# A minibinder for a Salinarimonas DUF6894 protein

The binder covers a surface made of one face of a target helix, the loop that follows it, and a stretch near the C-terminus, where nonpolar side chains lie among charged ones. The target is a DUF6894 domain-containing protein from Salinarimonas, possibly just one domain of it, and the 85-residue binder meets it mainly with two helices. All structures and binding outcomes here are computed predictions, not laboratory measurements.

Target sequence: MPVYYFHIRSERGVHPDTEGVRLADGEAVRREAIDRALVEMSEGAKHDEDRMRWMFDVRDDADRPVLSFPFADAIPAG

Starting binder: DDFDDDDDDDEFNAEFLAKFKKAMRKNSKVLRKLKRRIKSSGMSDAERRRFIRLVAKNMMKALGVDDEELLEMAMDELDDFLNED

In silico complex, binder last:
């Protein structure tokens, strides 16, 4: 099962994911991005920080881009 | 007492609320995840309200709406949903 890294990009820079996670496919990657974005935005709200403009830069273990996921996309848009 | 707000805005506000509630039902799975995280996070009421504001603004943007009165209505709908079980 491939390993993916969910790096966070924000106006402050990049917060690297040093752990990674094994996921079966691209649908699982997107589902994981939604779950993690919800966590990050709820944490931001506790610190009076709007993280809606943050994004995941998801990479595989060869450091190839897999998914570019703005946190706002985790919130229902329709 | 704004007469225009009472009569014409009532129908407009009702149409908005129907669209917003439809969007909430469409995305109920994500909203239930959000509810669980808010409950487990130990948020104060003020912190929760700030988060609800961000969520409501994002959903309204997707509906093409940017209005402070409608934002308050949307926040109340989300707050009601999040306090339901």
């Amino acid at each position: 099962m491939p390993v993916y890294y969910f790096h966070i990009r924000s106006e402050r820079g990049v917060h690297p994911d040093t752990e990674g996670v094994r996921l079966a496919d691209g649908e699982a990657v997107r589902r994981e991005a939604i779950d993690r974005a919800l966590v990050e935005m709820s944490e931001g709200a506790k610190h009076d920080e709007d993280r809606m403009r943050w994004m995941f830069d998801v990479r595989d273990d060869a450091d190839r881009p897999v998914l570019s996921f703005p946190f706002a996309d985790a919130i229902p848009a329709g | 007492d704004d007469f225009d707000d009472d009569d014409d805005d009532d129908e407009f506000n009702a149409e908005f609320l129907a669209k917003f509630k439809k969007a909430m039902r469409k995305n109920s799975k994500v909203l239930r995840k959000l509810k669980r995280r808010i409950k487990s996070s130990g948020m104060s009421d003020a912190e929760r309200r700030r988060f609800i504001r961000l969520v409501a603004k994002n959903m309204m943007k997707a509906l093409g709406v940017d209005d402070e009165e409608l934002l308050e209505m949307a926040m109340d709908e989300l707050d009601d949903f999040l306090n339901e079980d």

Each step mutates the parent, the best design so far, and is judged against it. All mutations are in the binder.

## Step 1: N27Q and M59I

N27 in helix 1 and M59 in helix 2 both rest against target P76. What is the predicted binding outcome of N27Q with M59I?

A reduction. The model cannot place the variant reliably. The fit around the rigid proline may be sensitive to shape, but either mutation could be responsible.

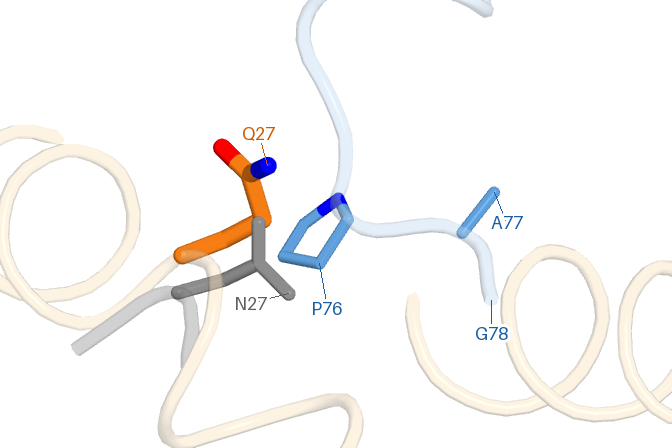
N27Q near target P76, A77 and G78, with the old side chain gray, the new one orange and target residues blue. The close-ups each come from a single predicted structure, whose polar contacts are dashed; the text follows the consensus of the predictions, so the two can differ.

## Step 2: V55A

V55 in helix 2 lies against target I75. Is V55A predicted to be deleterious to binding?

Yes, it is deleterious, and no dependable binding arrangement emerges. Alanine lacks valine's branching methyl groups, so it probably leaves a gap beside the nonpolar isoleucine.

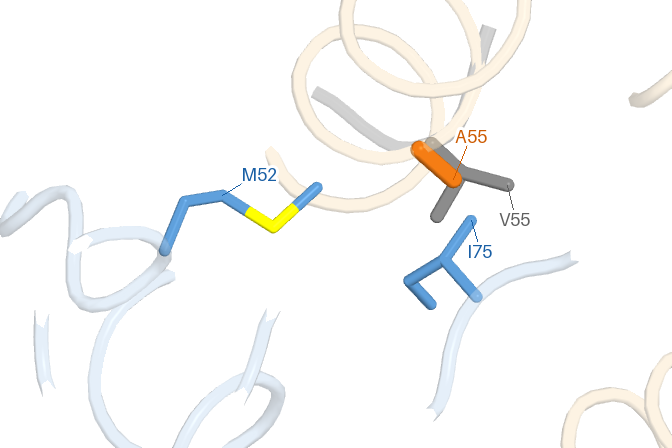
V55A with target M52 and I75.

## Step 3: E47D and R50L

In helix 2, E47 contacts target K46, while R50 hydrogen-bonds to the backbone of target A45 and forms a salt bridge with target D48. Do E47D and R50L reduce predicted affinity?

Yes, it seems to decrease, and the binder's position becomes uncertain. Leucine can make neither of arginine's polar interactions, a plausible cause, though the shorter aspartate may contribute.

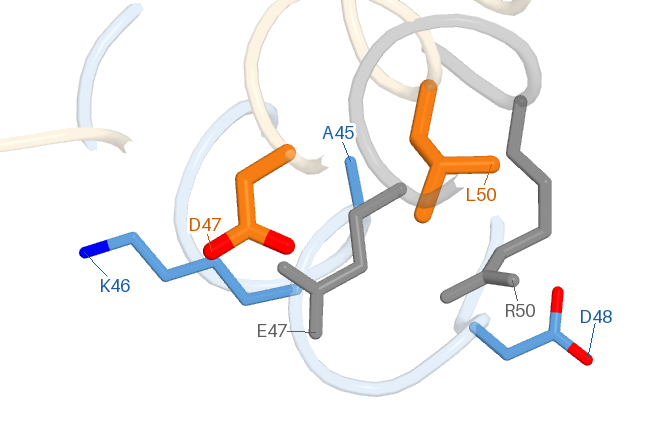
R50L and E47D with target A45, K46 and D48.

## Step 4: K33Q and M59L

K33 in helix 1 forms a salt bridge with target D35 and touches target L38, while M59 meets target P76. Would you expect K33Q with M59L to destabilise the complex?

Yes, the complex is likely destabilised, and its geometry is unresolved. Neutral glutamine cannot keep the salt bridge and leucine reshapes the side chain by the proline, so either could matter.

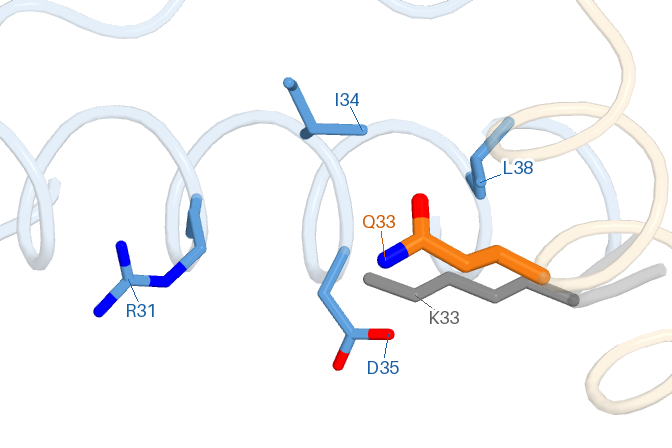
K33Q with target R31, I34, D35 and L38.

## Step 5: N27H

N27 sits against target P76. What is the predicted binding outcome of N27H?

No meaningful shift, so the parent stays. Histidine also touches the proline, suggesting that one flat polar group can stand in for another here.

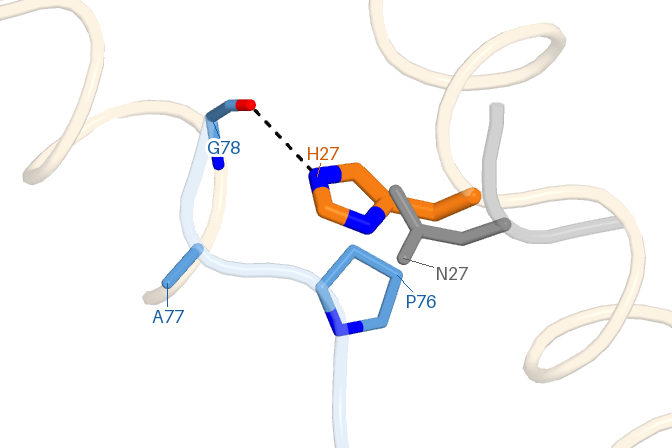
N27H with target P76, A77 and G78.

## Step 6: K33Y and N58T

K33 engages target D35 and L38. N58 in helix 2 touches target M52 and I75 and hydrogen-bonds to the backbone of target A72. Are K33Y and N58T predicted to be deleterious together?

Yes, they are, and the model settles on no trustworthy complex. Tyrosine removes the positive charge and threonine may be too short to reach the backbone, but their effects cannot be separated.

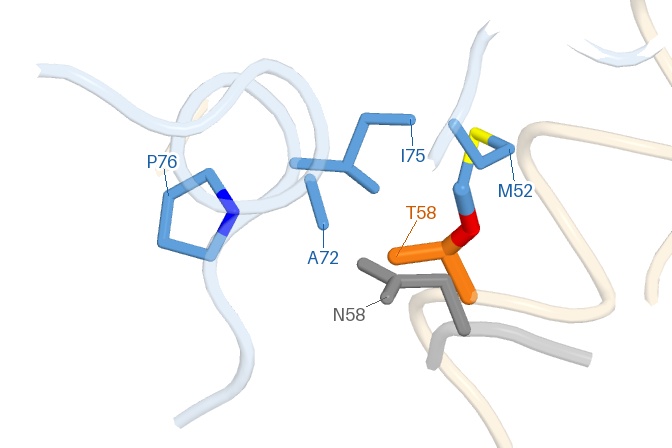
N58T with target M52, A72, I75 and P76.

## Step 7: N58R

N58 still bridges target M52, I75 and the A72 backbone. Does N58R reduce predicted affinity?

No, it seems to increase, and this variant becomes the parent. R58 keeps the hydrogen bond and the I75 contact, gives up M52, leans on A72 and forms a salt bridge with target D73. Binder R37 also gains contact with target S42. Arginine's length and charge probably suit this partly acidic site.

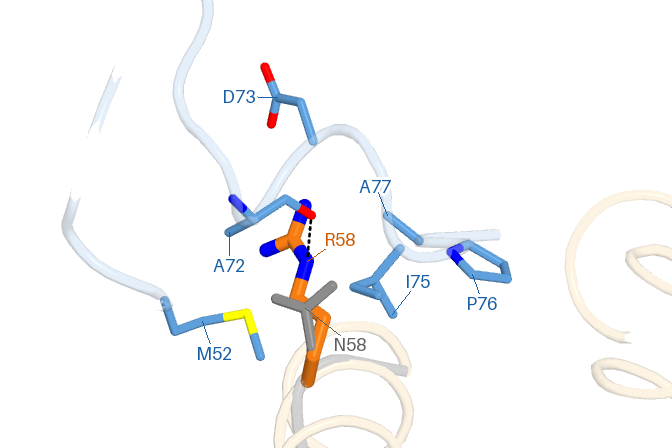
N58R with target M52, A72, D73, I75, P76 and A77.

## Step 8: R37V

R37 in helix 1 lies across target V39 and S42. Would you expect R37V to destabilise the complex?

No, the complex is likely stabilised, and R37V is carried forward. Valine trades S42 for target L38 and keeps V39, although binder K33 and L34 lose contact with L38. A compact hydrophobic side chain plausibly suits this nonpolar patch better than a long charged one.

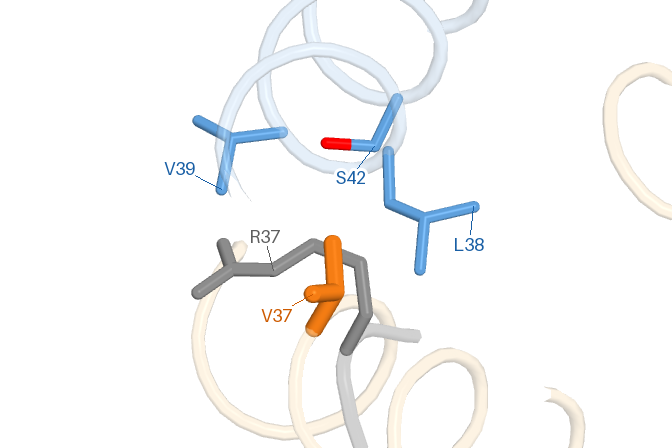
R37V with target L38, V39 and S42.

## Step 9: L34K

L34 in helix 1 only grazes target L38. What is the predicted binding outcome of L34K?

A large reduction, with no reliable placement of the binder. Losing so light a contact hardly explains this. Lysine may bring charge into a nonpolar space or disturb the binder's own packing.

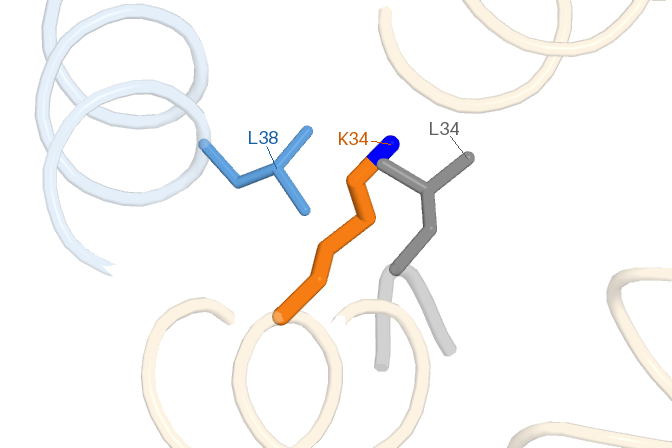
L34K with target L38.

## Step 10: K26R

K26 in helix 1 touches target G78 in the starting design but has no consistent partner in the parent. Is K26R predicted to be deleterious?

No, it is neutral, and the parent is retained. Arginine finds no lasting partner either, so the swap probably just exchanges one exposed positive charge for another.

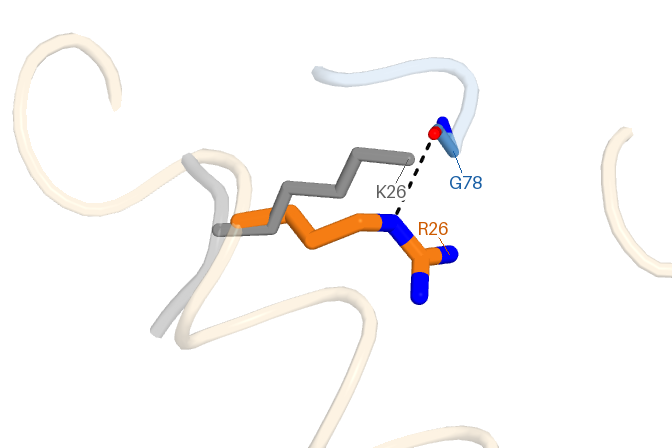
K26R with target G78.

## Step 11: V37A and L54T

V37 touches target L38 and V39, and L54 in helix 2 now meets target D50. Do V37A and L54T reduce predicted affinity?

Yes, it seems to fall sharply. A37 keeps both partners, while T54 touches target M52 instead of D50. Both side chains shrink, which may loosen the interface, but neither can be singled out.

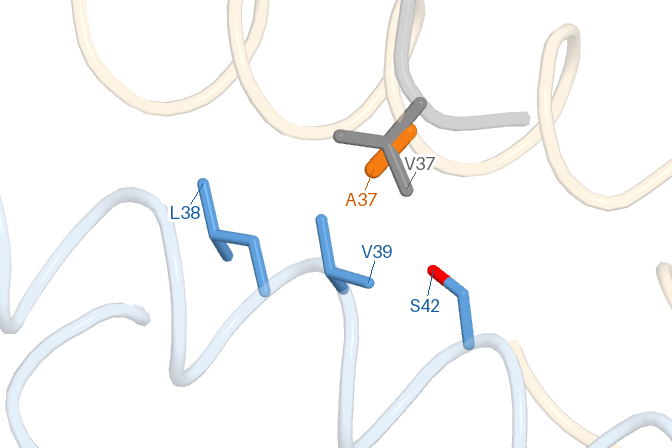
V37A with target L38, V39 and S42.

## Step 12: E47M

E47 lies alongside target K46. Would you expect E47M to destabilise the complex?

Yes, the complex is likely destabilised. Methionine still touches K46, so contact alone seems insufficient. Glutamate's negative charge may complement the lysine even without a defined salt bridge.

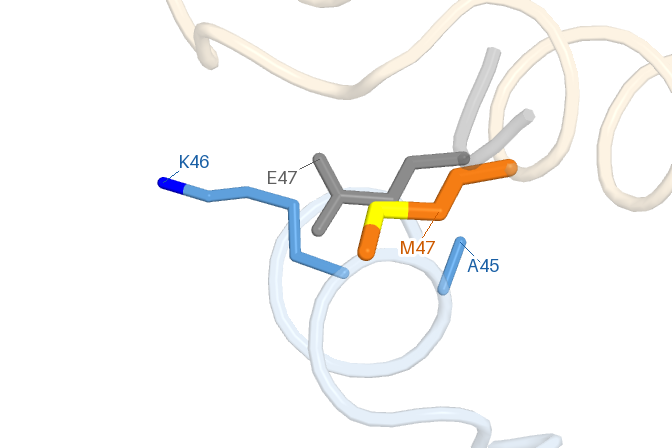
E47M with target A45 and K46.

## Step 13: E47R and F51L

E47 neighbours target K46, and F51 in helix 2 covers target M41, S42 and A45. What is the predicted binding outcome of E47R with F51L?

A large reduction, leaving the binding arrangement in doubt. Arginine could repel K46, and leucine offers the target helix less surface than an aromatic ring. Either or both may be at work.

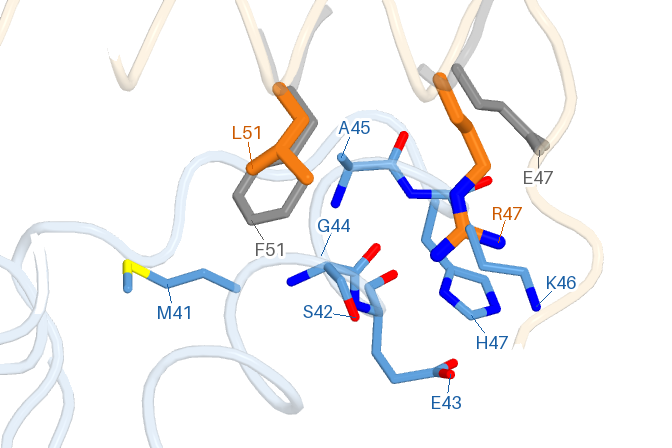
F51L and E47R, laid onto the parent's pose, with target residues M41 through H47.

## Step 14: L54F

L54 contacts the loop residue D50 of the target. Is L54F predicted to be deleterious?

Yes, it is, even though phenylalanine keeps D50 and also reaches target A45 and E49. A bulky hydrophobic ring may sit poorly against this acidic loop.

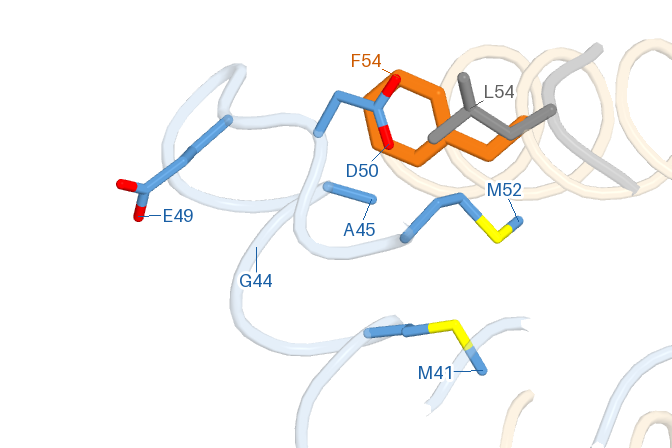
L54F with target M41, G44, A45, E49, D50 and M52.

## Step 15: L34I and L54Q

L34 brushes target L38, and L54 rests on target D50. Do L34I and L54Q reduce predicted affinity?

No, it seems to increase, and both enter the parent. I34 settles against L38 and Q54 keeps D50. Binder K33 regains L38, while binder L31 loses target P76. Isoleucine may fit the nonpolar patch better, and glutamine may offer reach and polarity beside the acidic loop, but the credit cannot be divided.

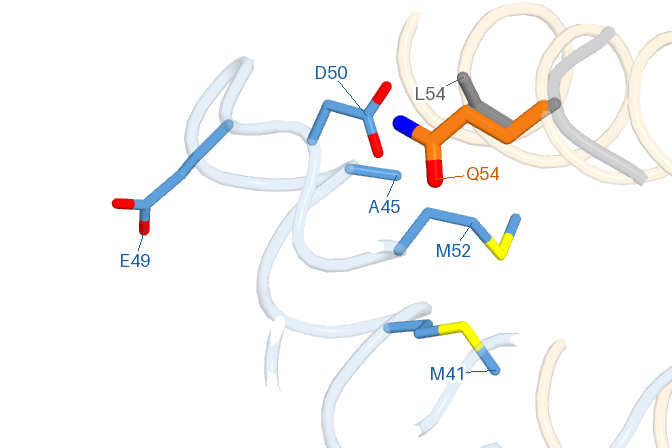
L54Q with target M41, A45, E49, D50 and M52.

## Step 16: F51Y and K61E

F51 lies on target M41, S42 and A45, while K61 in helix 2 has no regular target partner. Would you expect F51Y with K61E to destabilise the complex?

No, the complex is likely stabilised, and both mutations are kept. Y51 preserves the ring's contacts and adds a hydrogen bond to the backbone of target L38, though binder V37 loses contact with that residue. E61 stays unengaged. The new bond is a plausible explanation, but the charge reversal could also help.

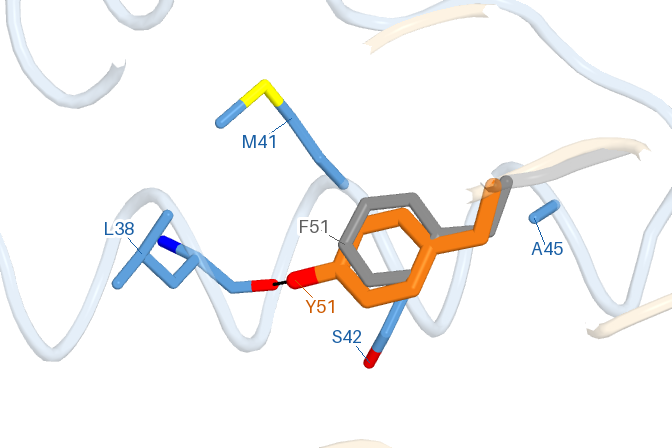
F51Y with target L38, M41, S42 and A45.

## Step 17: V30S

V30 in helix 1 makes only glancing contact with target L38, A74 and P76. What is the predicted binding outcome of V30S?

A reduction. S30 touches P76, binder V37 regains target L38, and binder Q54 picks up target M52, so the contacts do not explain the loss. A small polar side chain may shield these nonpolar surroundings less well.

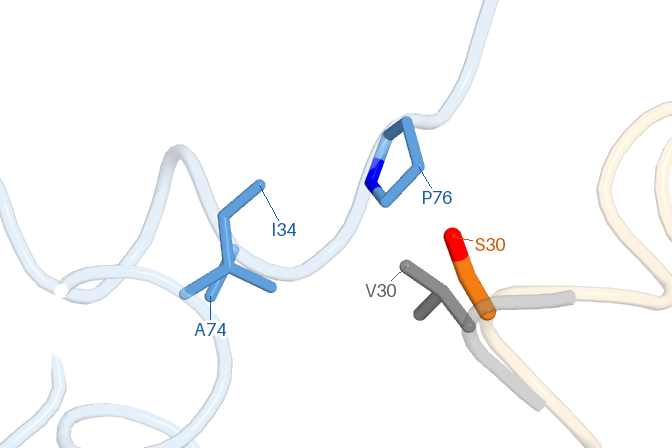
V30S with target I34, A74 and P76.

## Step 18: E47D and Y51H

E47 touches target K46. Y51 covers target M41, S42 and A45 and hydrogen-bonds to the target L38 backbone. Are E47D and Y51H predicted to be deleterious together?

Yes, severely so. D47 still meets K46 and H51 keeps the ring's three partners, but the hydrogen bond disappears. Histidine is probably too short to make it, although aspartate's reduced reach may share the blame.

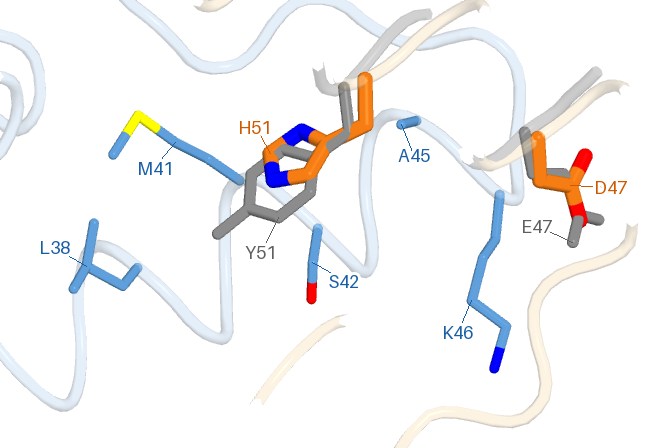
Y51H and E47D with target L38, M41, S42, A45 and K46.

## What this target wants from a binder

The best design comes from step 16 and carries L34I, R37V, F51Y, L54Q, N58R and K61E. It is predicted to bind far better than the start, with a confidently modelled interface.

Final binder: DDFDDDDDDDEFNAEFLAKFKKAMRKNSKVLRKIKRVIKSSGMSDAERRRYIRQVAKRMMEALGVDDEELLEMAMDELDDFLNED

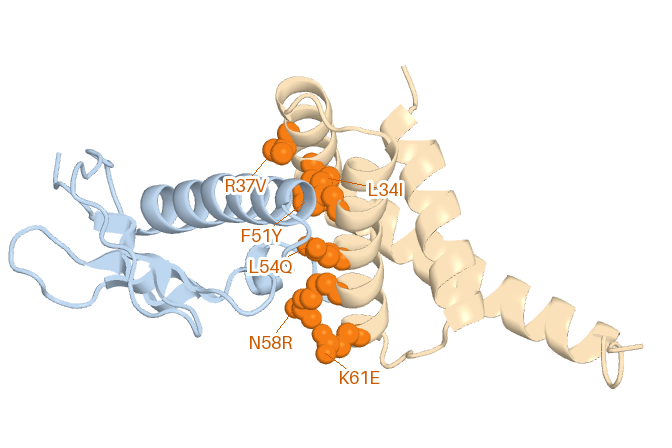
The whole final complex, with the target pale blue, the binder pale orange and side chains that differ from the start as orange spheres.

The predictions favor hydrophobic side chains on the target's nonpolar patches: binder I34 against L38, V37 against V39, and V55 against I75, with valine also retained at binder position 30. At binder position 51 they favor a large aromatic ring over target M41, S42 and A45, with tyrosine adding a backbone hydrogen bond.

Around these, they favor polar side chains with enough reach. Binder R58 hydrogen-bonds to the target A72 backbone and touches M52 and I75, although its salt bridge to D73 is absent from the final model. Binder E47 lies by target K46 and Q54 by target D50. Binder K33 and R50 form salt bridges with target D35 and D48, and both seem worth keeping, though neither is tested alone.

The predictions argue against lysine at binder position 34, alanine at 55, serine at 30, methionine at 47 and phenylalanine at 54. Positions 26 and 27 tolerate arginine and histidine, respectively. Extra contacts alone do not ensure better predicted binding, and the side chain's size and polarity appear to matter as well.